# Editing a minibinder against a Myxococcota PBP domain-containing protein

The surface in question, on a PBP domain-containing protein from Myxococcota, runs from a helix with exposed hydrophobic side chains, along a proline-rich loop, to a second helix.

Target sequence: MKRRAFLLALAFAPAAAADTPSFVVIIHPKNPYVALDRAFLTDVFLKKTTRWPNGDVVKPIDLAATSPVRERFSSEVLKRSVAAVKSYWQQIIFSGRDVPPPELSSEDDVVKYVLAHPTAIGYVGGATKLGDARPVTIKP

Starting binder, a helical protein of 64 residues: EDILEIFLEILELLYEETGNPAYRNFYNFLYYIYRERREGEVYASDETIIEEFLDFLEIVRRQQ

The two are predicted to dock like this:
Amino acid sequence: MKRRAFLLALAFAPAAAADTPSFVVIIHPKNPYVALDRAFLTDVFLKKTTRWPNGDVVKPIDLAATSPVRERFSSEVLKRSVAAVKSYWQQIIFSGRDVPPPELSSEDDVVKYVLAHPTAIGYVGGATKLGDARPVTIKP
Amino acid sequence: EDILEIFLEILELLYEETGNPAYRNFYNFLYYIYRERREGEVYASDETIIEEFLDFLEIVRRQQ
């Protein structure tokens, strides 16, 4: 009887479901910034910071407001509801100061955008196929 | 038939009629999306754009 194999099989199934991230932040494969502070991600997606540390202009990309993945990203990274983020952008648009990141309707389109733009950053669901896109480690 | 072209025309007329700079600011936002779509970028659906436009009009209505 392979006792180790049975324990691994049980741990694999329930632990994978419990530990699966609700989203993953992705960047272009040539982008070296594979670990980023949560605060930096917040500043990027609210356009309080517009450049990577090397000076390149950041191209943040959002999923549509109705996306459950966007809700989780907004809650966990931005510490804001999607509604609160929308209110933030409505104020900024209304005053003419800036425009929100583009919104894409599918996670596959986010992957395509990130692969097409070396300075882009986006997020997708944990089950989304990344192709050559590189996941980012979020430092609390 | 492009919904963005229709909305841009409406916003231009509303700015002309009211002088309210919010219409011009929202025009610039939608024009950015319109230009990016014409350059082949994948951007928000028409449903998302319609929702944004209606939300904007409600914000302006409440501030008047």
């Amino acid at each position: 009887m392979k006792r180790r194999a049975f324990l691994l099989a049980l741990a694999f199934a329930p632990a994978a479901a419990a530990d699966t991230p609700s989203f993953v932040v992705i960047i272009h494969p040539k982008n070296p910034y594979v670990a980023l502070d949560r605060a930096f991600l917040t500043d990027v997606f609210l356009k309080k910071t517009t450049r990577w540390p090397n000076g390149d202009v950041v191209k943040p990309i959002d999923l549509a407001a109705t996306s459950p993945v966007r809700e989780r990203f907004s809650s966990e990274v931005l510490k804001r509801s999607v509604a609160a983020v929308k209110s933030y952008w409505q104020q900024i648009i209304f005053s003419g100061r800036d425009v929100p990141p583009p919104e894409l309707s599918s996670e596959d389109d986010v992957v395509k955008y990130v692969l097409a733009h070396p300075t882009a950053i986006g997020y997708v669901g944990g089950a989304t196929k990344l192709g050559d896109a590189r996941p980012v480690t979020i430092k609390p | 038939e492009d919904i963005l072209e229709i909305f841009l025309e409406i916003l231009e007329l509303l700015y002309e009629e009211t002088g309210n700079p919010a219409y011009r600011n929202f025009y610039n936002f939608l024009y950015y999306i319109y230009r990016e779509r014409r350059e082949g970028e994948v951007y928000a659906s028409d449903e998302t754009i319609i929702e944004e436009f209606l939300d904007f009009l409600e914000i302006v209505r409440r501030q008047q």

All structures and binding outcomes here are predicted by computer rather than measured. Each trial edits the parent sequence, the best design so far, and is compared with it. Residues belong to the binder unless marked as the target's.

## Trial 1: Asn25 to Arg, Glu41 to Gln

What comes of arginine in helix 2 and glutamine in the following loop?

The variant ranks lower and is dropped. Neither it nor the starting design can be placed reliably on the target, so contacts offer no explanation.

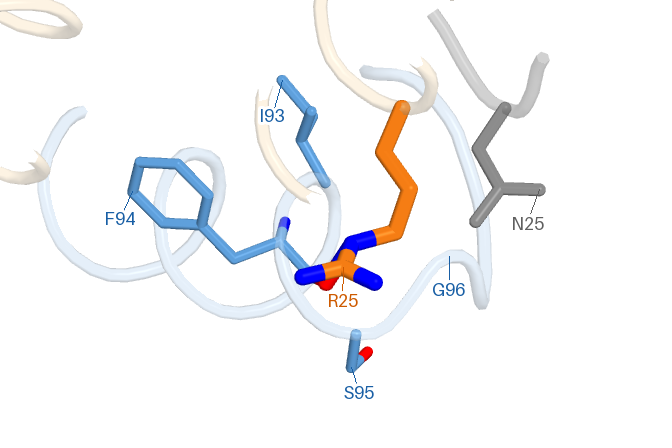
Asn25 to Arg (old side chain gray, new orange), with target Ile93, Phe94, Ser95 and Gly96 in blue. Only one of the repeated predictions is pictured each time, with dashes for its possible hydrogen bonds; the text counts only contacts that most of the models share.

## Trial 2: Glu51 to Gln, Gln63 to His

How does the design fare with glutamine and histidine in helix 3?

Predicted binding is improved, and both edits are kept. The binder now has a credible placement, with His63 against target Phe94 and Gln51 making no consistent contact. Ring-to-ring packing may help, but neither edit is tested alone.

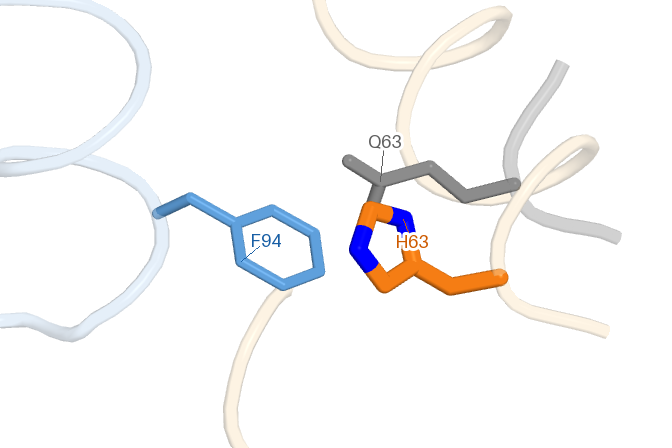
Gln63 to His, with target Phe94.

## Trial 3: Phe29 to Tyr, Ala44 to Thr

Tyrosine and threonine each bring a hydroxyl. What follows?

The variant scores above the parent sequence and replaces it. Tyr29, in helix 2, rests on target Ile93, Val99 and Pro100 as phenylalanine did, while loop residue 44 still only grazes target Glu103. These unchanged contacts leave the gain unexplained.

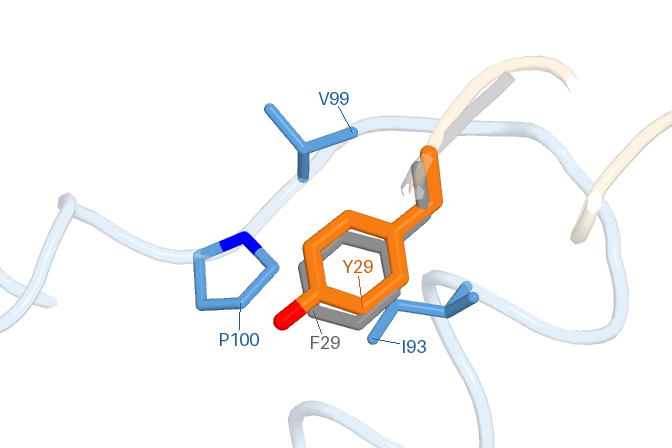
Phe29 to Tyr, with target Ile93, Val99 and Pro100.

## Trial 4: Tyr31 to Lys, Val42 to Tyr

What if helix 2 trades a tyrosine for lysine while the loop gains a tyrosine?

The modelled interaction gets stronger, and both edits carry forward. Position 31 has no lasting target contact either way. Val42 lay against target Pro102, Leu104 and Tyr113, whereas Tyr42 keeps only the proline, so broader packing does not account for the result.

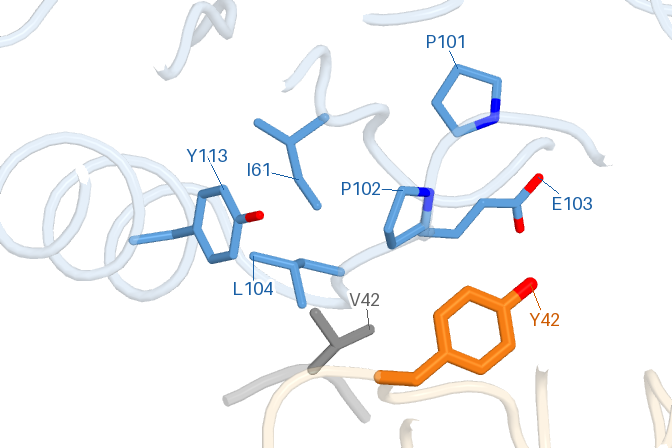
Val42 to Tyr, with target Pro102, Leu104 and Tyr113.

## Trial 5: Phe56 to Tyr, Val60 to Ser

How do two more polar side chains in helix 3 affect the ranking?

The design ranks far lower, and the parent sequence stays. Phe56 sat against target Phe94 and Val60 brushed it; the variant has no reliable placement. Hydroxyls are costly to bury without a hydrogen-bond partner, so one or both may suit this hydrophobic spot poorly.

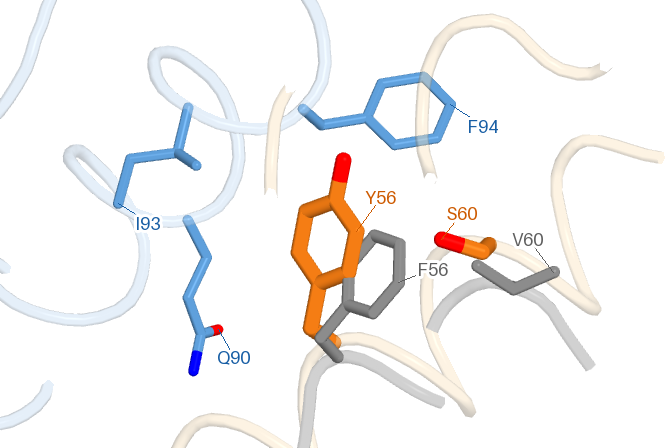
Phe56 to Tyr and Val60 to Ser, with target Gln90, Ile93 and Phe94.

## Trial 6: Tyr34 to Glu, Glu41 to Gln

What happens when helix 2 gains a glutamate and the loop's Glu41 becomes neutral?

This design is expected to be a stronger binder and becomes the parent sequence. Position 34 has no regular target partner. Glu41 hydrogen-bonded to target His117, while Gln41 leans on target Tyr113, and Tyr43 loses its backbone hydrogen bond with target Glu103. Gln41 also appeared in the lower-ranked trial 1, so it guarantees no gain.

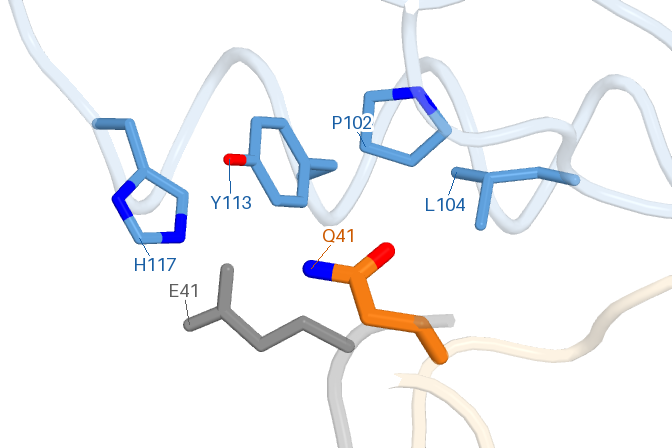
Glu41 to Gln, with target Tyr113 and His117.

## Trial 7: Arg24 to Lys, Glu52 to Asp

Do two edits that preserve charge make a difference?

Predicted binding is reduced, so neither is kept. Position 24 stays out of steady contact. Asp52 gains a salt bridge to target Lys86, and Tyr42 reaches target Leu104. However, Tyr32 loses its hydrogen bond to the backbone of target Pro100, and Gln41 leaves target Tyr113. These losses may outweigh the gains.

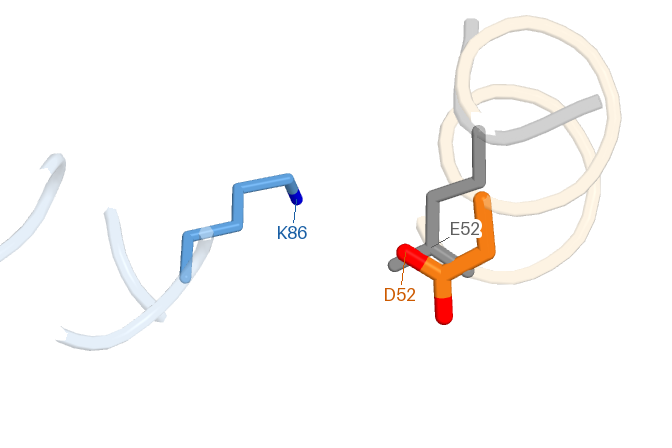
Glu52 to Asp, with target Lys86.

## Trial 8: Glu17 to Arg, Tyr43 to Gln, Ile59 to Phe

What results from editing helix 1, the loop and helix 3 together?

The variant scores far below the parent sequence and is discarded. Neither Arg17 nor Gln43 holds a target contact. Ile59 touched target Gln90 and Phe94, but Phe59 meets only the latter. Helix 2 contacts rearrange, with Ala22 leaving target Phe94 and Tyr32 losing its hydrogen bond, which suggests a disturbed fit.

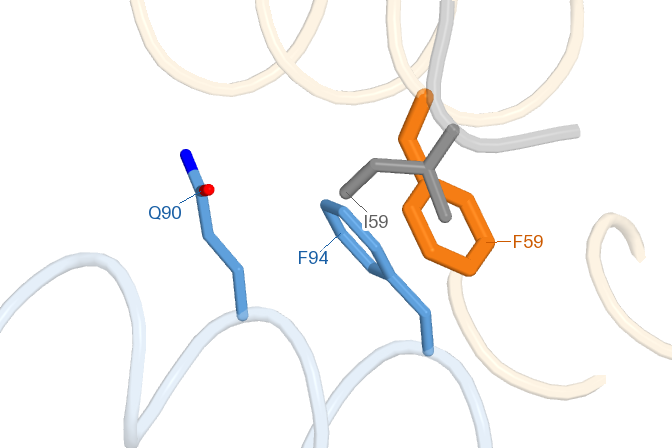
Ile59 to Phe, with target Gln90 and Phe94.

## Trial 9: Gln51 to Lys, Glu52 to Asp

How does Asp52 fare with a lysine beside it?

The modelled interaction gets weaker, and the parent sequence stands. Lys51 finds no steady partner, and Asp52 only skims target Lys86. Asp55 exchanges its salt bridge to that lysine for contact with target Gln90. Both Asp52 variants lose the Tyr32 hydrogen bond, a possible shared cause.

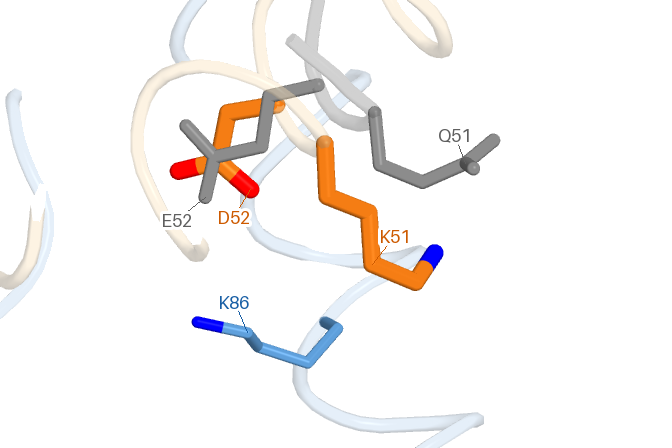
Glu52 to Asp and Gln51 to Lys, with target Lys86.

## Trial 10: Tyr43 to Gln, Ile59 to Phe

What do Gln43 and Phe59 do without Arg17?

The pair ranks far lower and is dropped, so a large fall does not require Arg17. Position 43 still grazes target Glu103. Phe59 again misses target Gln90, while Gln41 leaves target Tyr113 and His63 leaves target Phe94. The bulky ring may fit less well than isoleucine, though Gln43 could contribute.

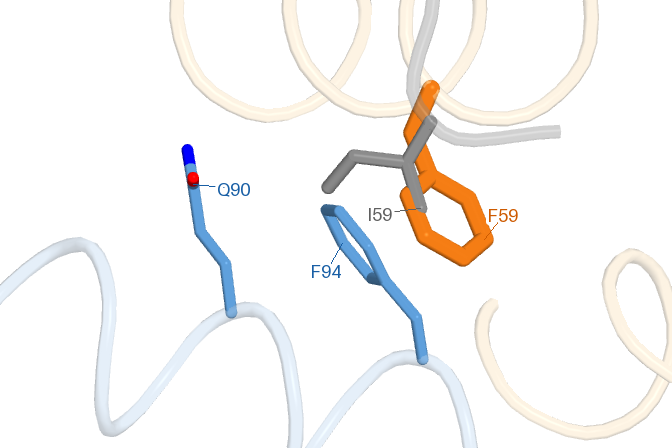
Ile59 to Phe, with target Gln90 and Phe94.

## Trial 11: Asn25 to Leu, Tyr29 to Pro

What is the effect of leucine and proline in helix 2?

Predicted binding is greatly reduced, and both are set aside. Asn25 hydrogen-bonded to the backbone of target Phe94 and touched target Gly96, while Tyr29 covered target Ile93, Val99 and Pro100. The variant cannot be placed with confidence. Leucine's side chain cannot hydrogen-bond, and proline tends to break helices, so either could be responsible.

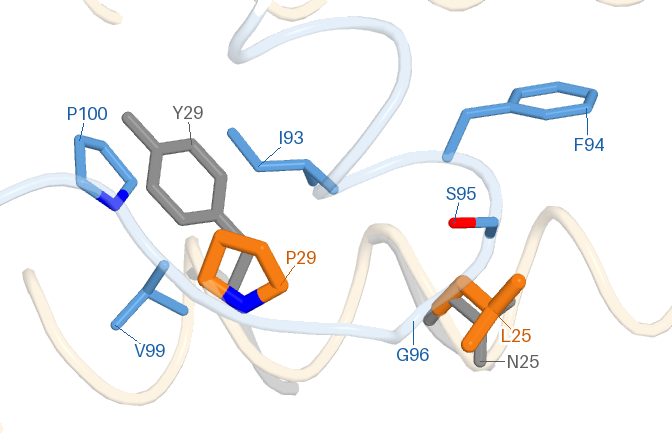
Tyr29 to Pro and Asn25 to Leu, overlaid on the earlier design's pose, with target Ile93, Phe94, Gly96, Val99 and Pro100.

## Trial 12: Phe26 to Ile, Asp55 to Leu

What if aliphatic side chains replace a ring and an acid?

The variant is expected to be a much weaker binder and is not kept. Ile26 lacks the ring's contact with target Ile93, and Leu55 touches target Gln90 instead of pairing with target Lys86. Phe56 also shifts from target Phe94 to target Gln90 and Ile93. Lost packing and lost charge pairing may both matter.

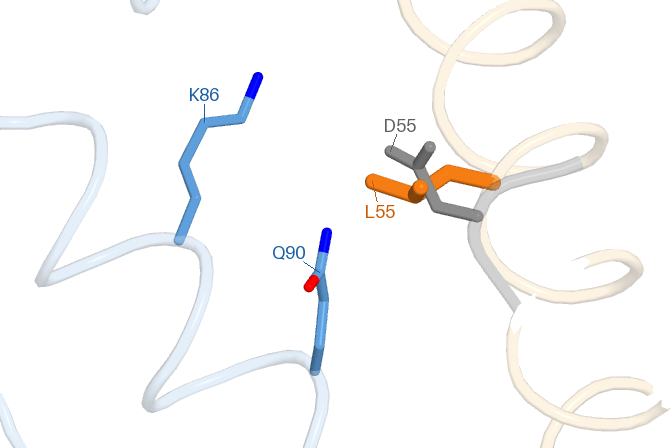
Asp55 to Leu, with target Lys86 and Gln90.

## Trial 13: Tyr29 to Phe, His63 to Gln

What does restoring two starting residues do?

The design scores below the parent sequence, which is retained. Both positions keep their target partners, and Val60 gains contact with target Phe94. The result agrees with trials 2 and 3, but the contacts do not explain it.

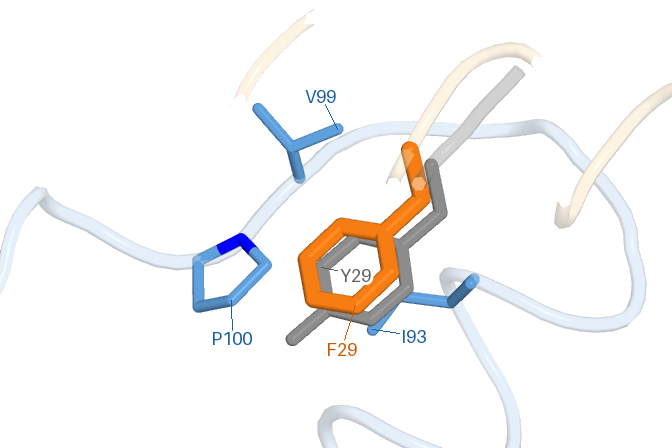
Tyr29 to Phe, with target Ile93, Val99 and Pro100.

## Trial 14: Tyr42 to Gln, Tyr43 to Asp, His63 to Ser

How does the design respond when three rings give way to smaller polar groups?

The modelled interaction gets much stronger, and all three edits are adopted. The tyrosines only brushed the target's loop, whereas Gln42 lies against target Pro102 and Glu103. Asp43 pairs backbone to backbone with target Glu103, contacts target Leu104 and Ser105, and hydrogen-bonds to that serine's backbone and side chain.

This network plausibly outweighs two apparent costs: Asp43 sits near the like-charged target Asp109, and Ser63 scarcely reaches target Phe94. No single edit can be credited.

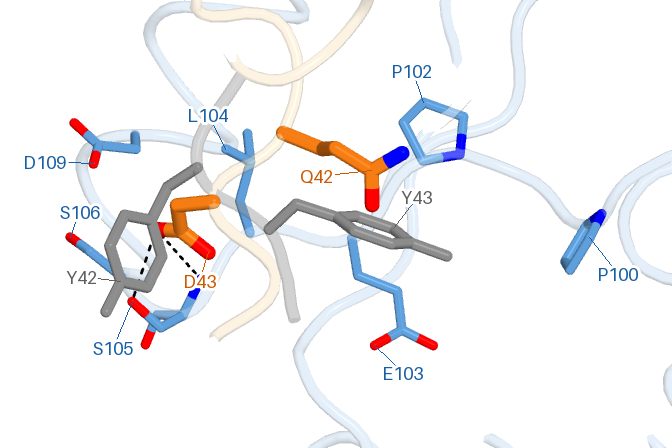
Tyr43 to Asp and Tyr42 to Gln, with target Pro102, Glu103, Leu104, Ser105 and Asp109.

## Trial 15: Tyr29 to Val, Gln41 to Thr, Ile59 to Thr

Where do a valine and two threonines leave the design?

It ranks far lower, so the parent sequence remains. Tyr29 covered its hydrophobic patch, Gln41 engaged target Tyr113 and His117, and Ile59 met target Gln90 and Phe94. No dependable placement emerges for the variant, perhaps because shorter side chains cannot reach these partners.

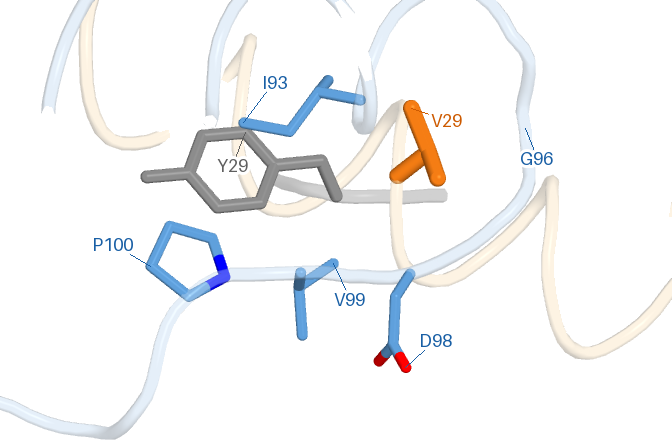
Tyr29 to Val, with target Ile93, Val99 and Pro100.

## Trial 16: Ala22 to Ile, Tyr29 to Val

What if position 22 grows while position 29 shrinks?

Predicted binding is sharply reduced, and the edits are discarded. The variant has no trustworthy placement. Isoleucine may crowd target Phe94 where Ala22 fitted, and valine may cover too little of the patch under Tyr29.

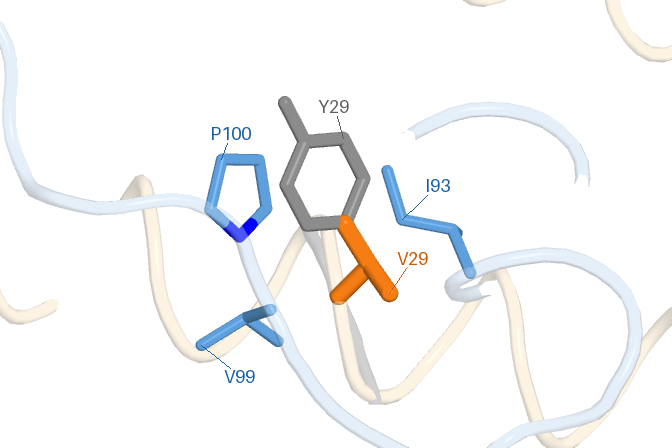
Tyr29 to Val, overlaid on the earlier design's pose, with target Ile93, Val99 and Pro100.

## What this target wants from a binder

The best design comes from trial 14 and carries edits from trials 2, 3, 4 and 6. It scores far above the start, with a confidently predicted interface.

Final sequence: EDILEIFLEILELLYEETGNPAYRNFYNYLKYIERERREGQQDTSDETIIQEFLDFLEIVRRSQ

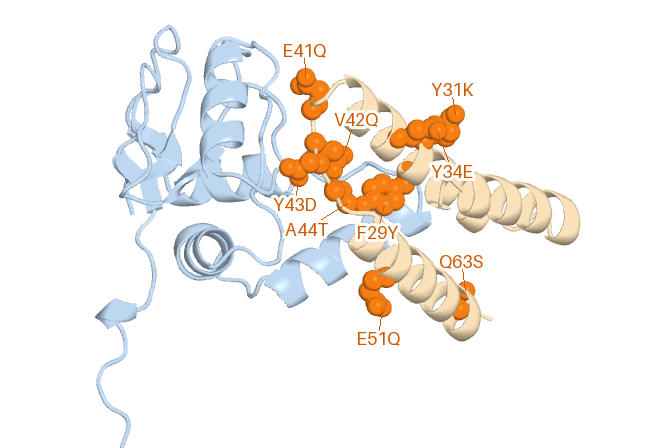
The final complex, with the target pale blue, the binder pale orange and side chains that differ from the start as orange spheres.

The predictions favor an aromatic ring at position 29, apparently best as tyrosine, over target Ile93, Val99 and Pro100. Phe26 adds to that packing, while small Ala22 and hydrophobic Phe56 and Ile59 surround target Phe94.

Around this core they favor polar partners: Asn25 and Tyr32 for the target's backbone, Asp55 for target Lys86, Gln41 for target Tyr113 and His117, and Gln42 and Asp43 along target residues 102 to 105.

They disfavor proline or valine at 29, added hydroxyls at 56 and 60, phenylalanine or threonine at 59, aspartate at 52, and aliphatic replacements at 26 and 55. Because every trial combines edits, each preference remains an inference.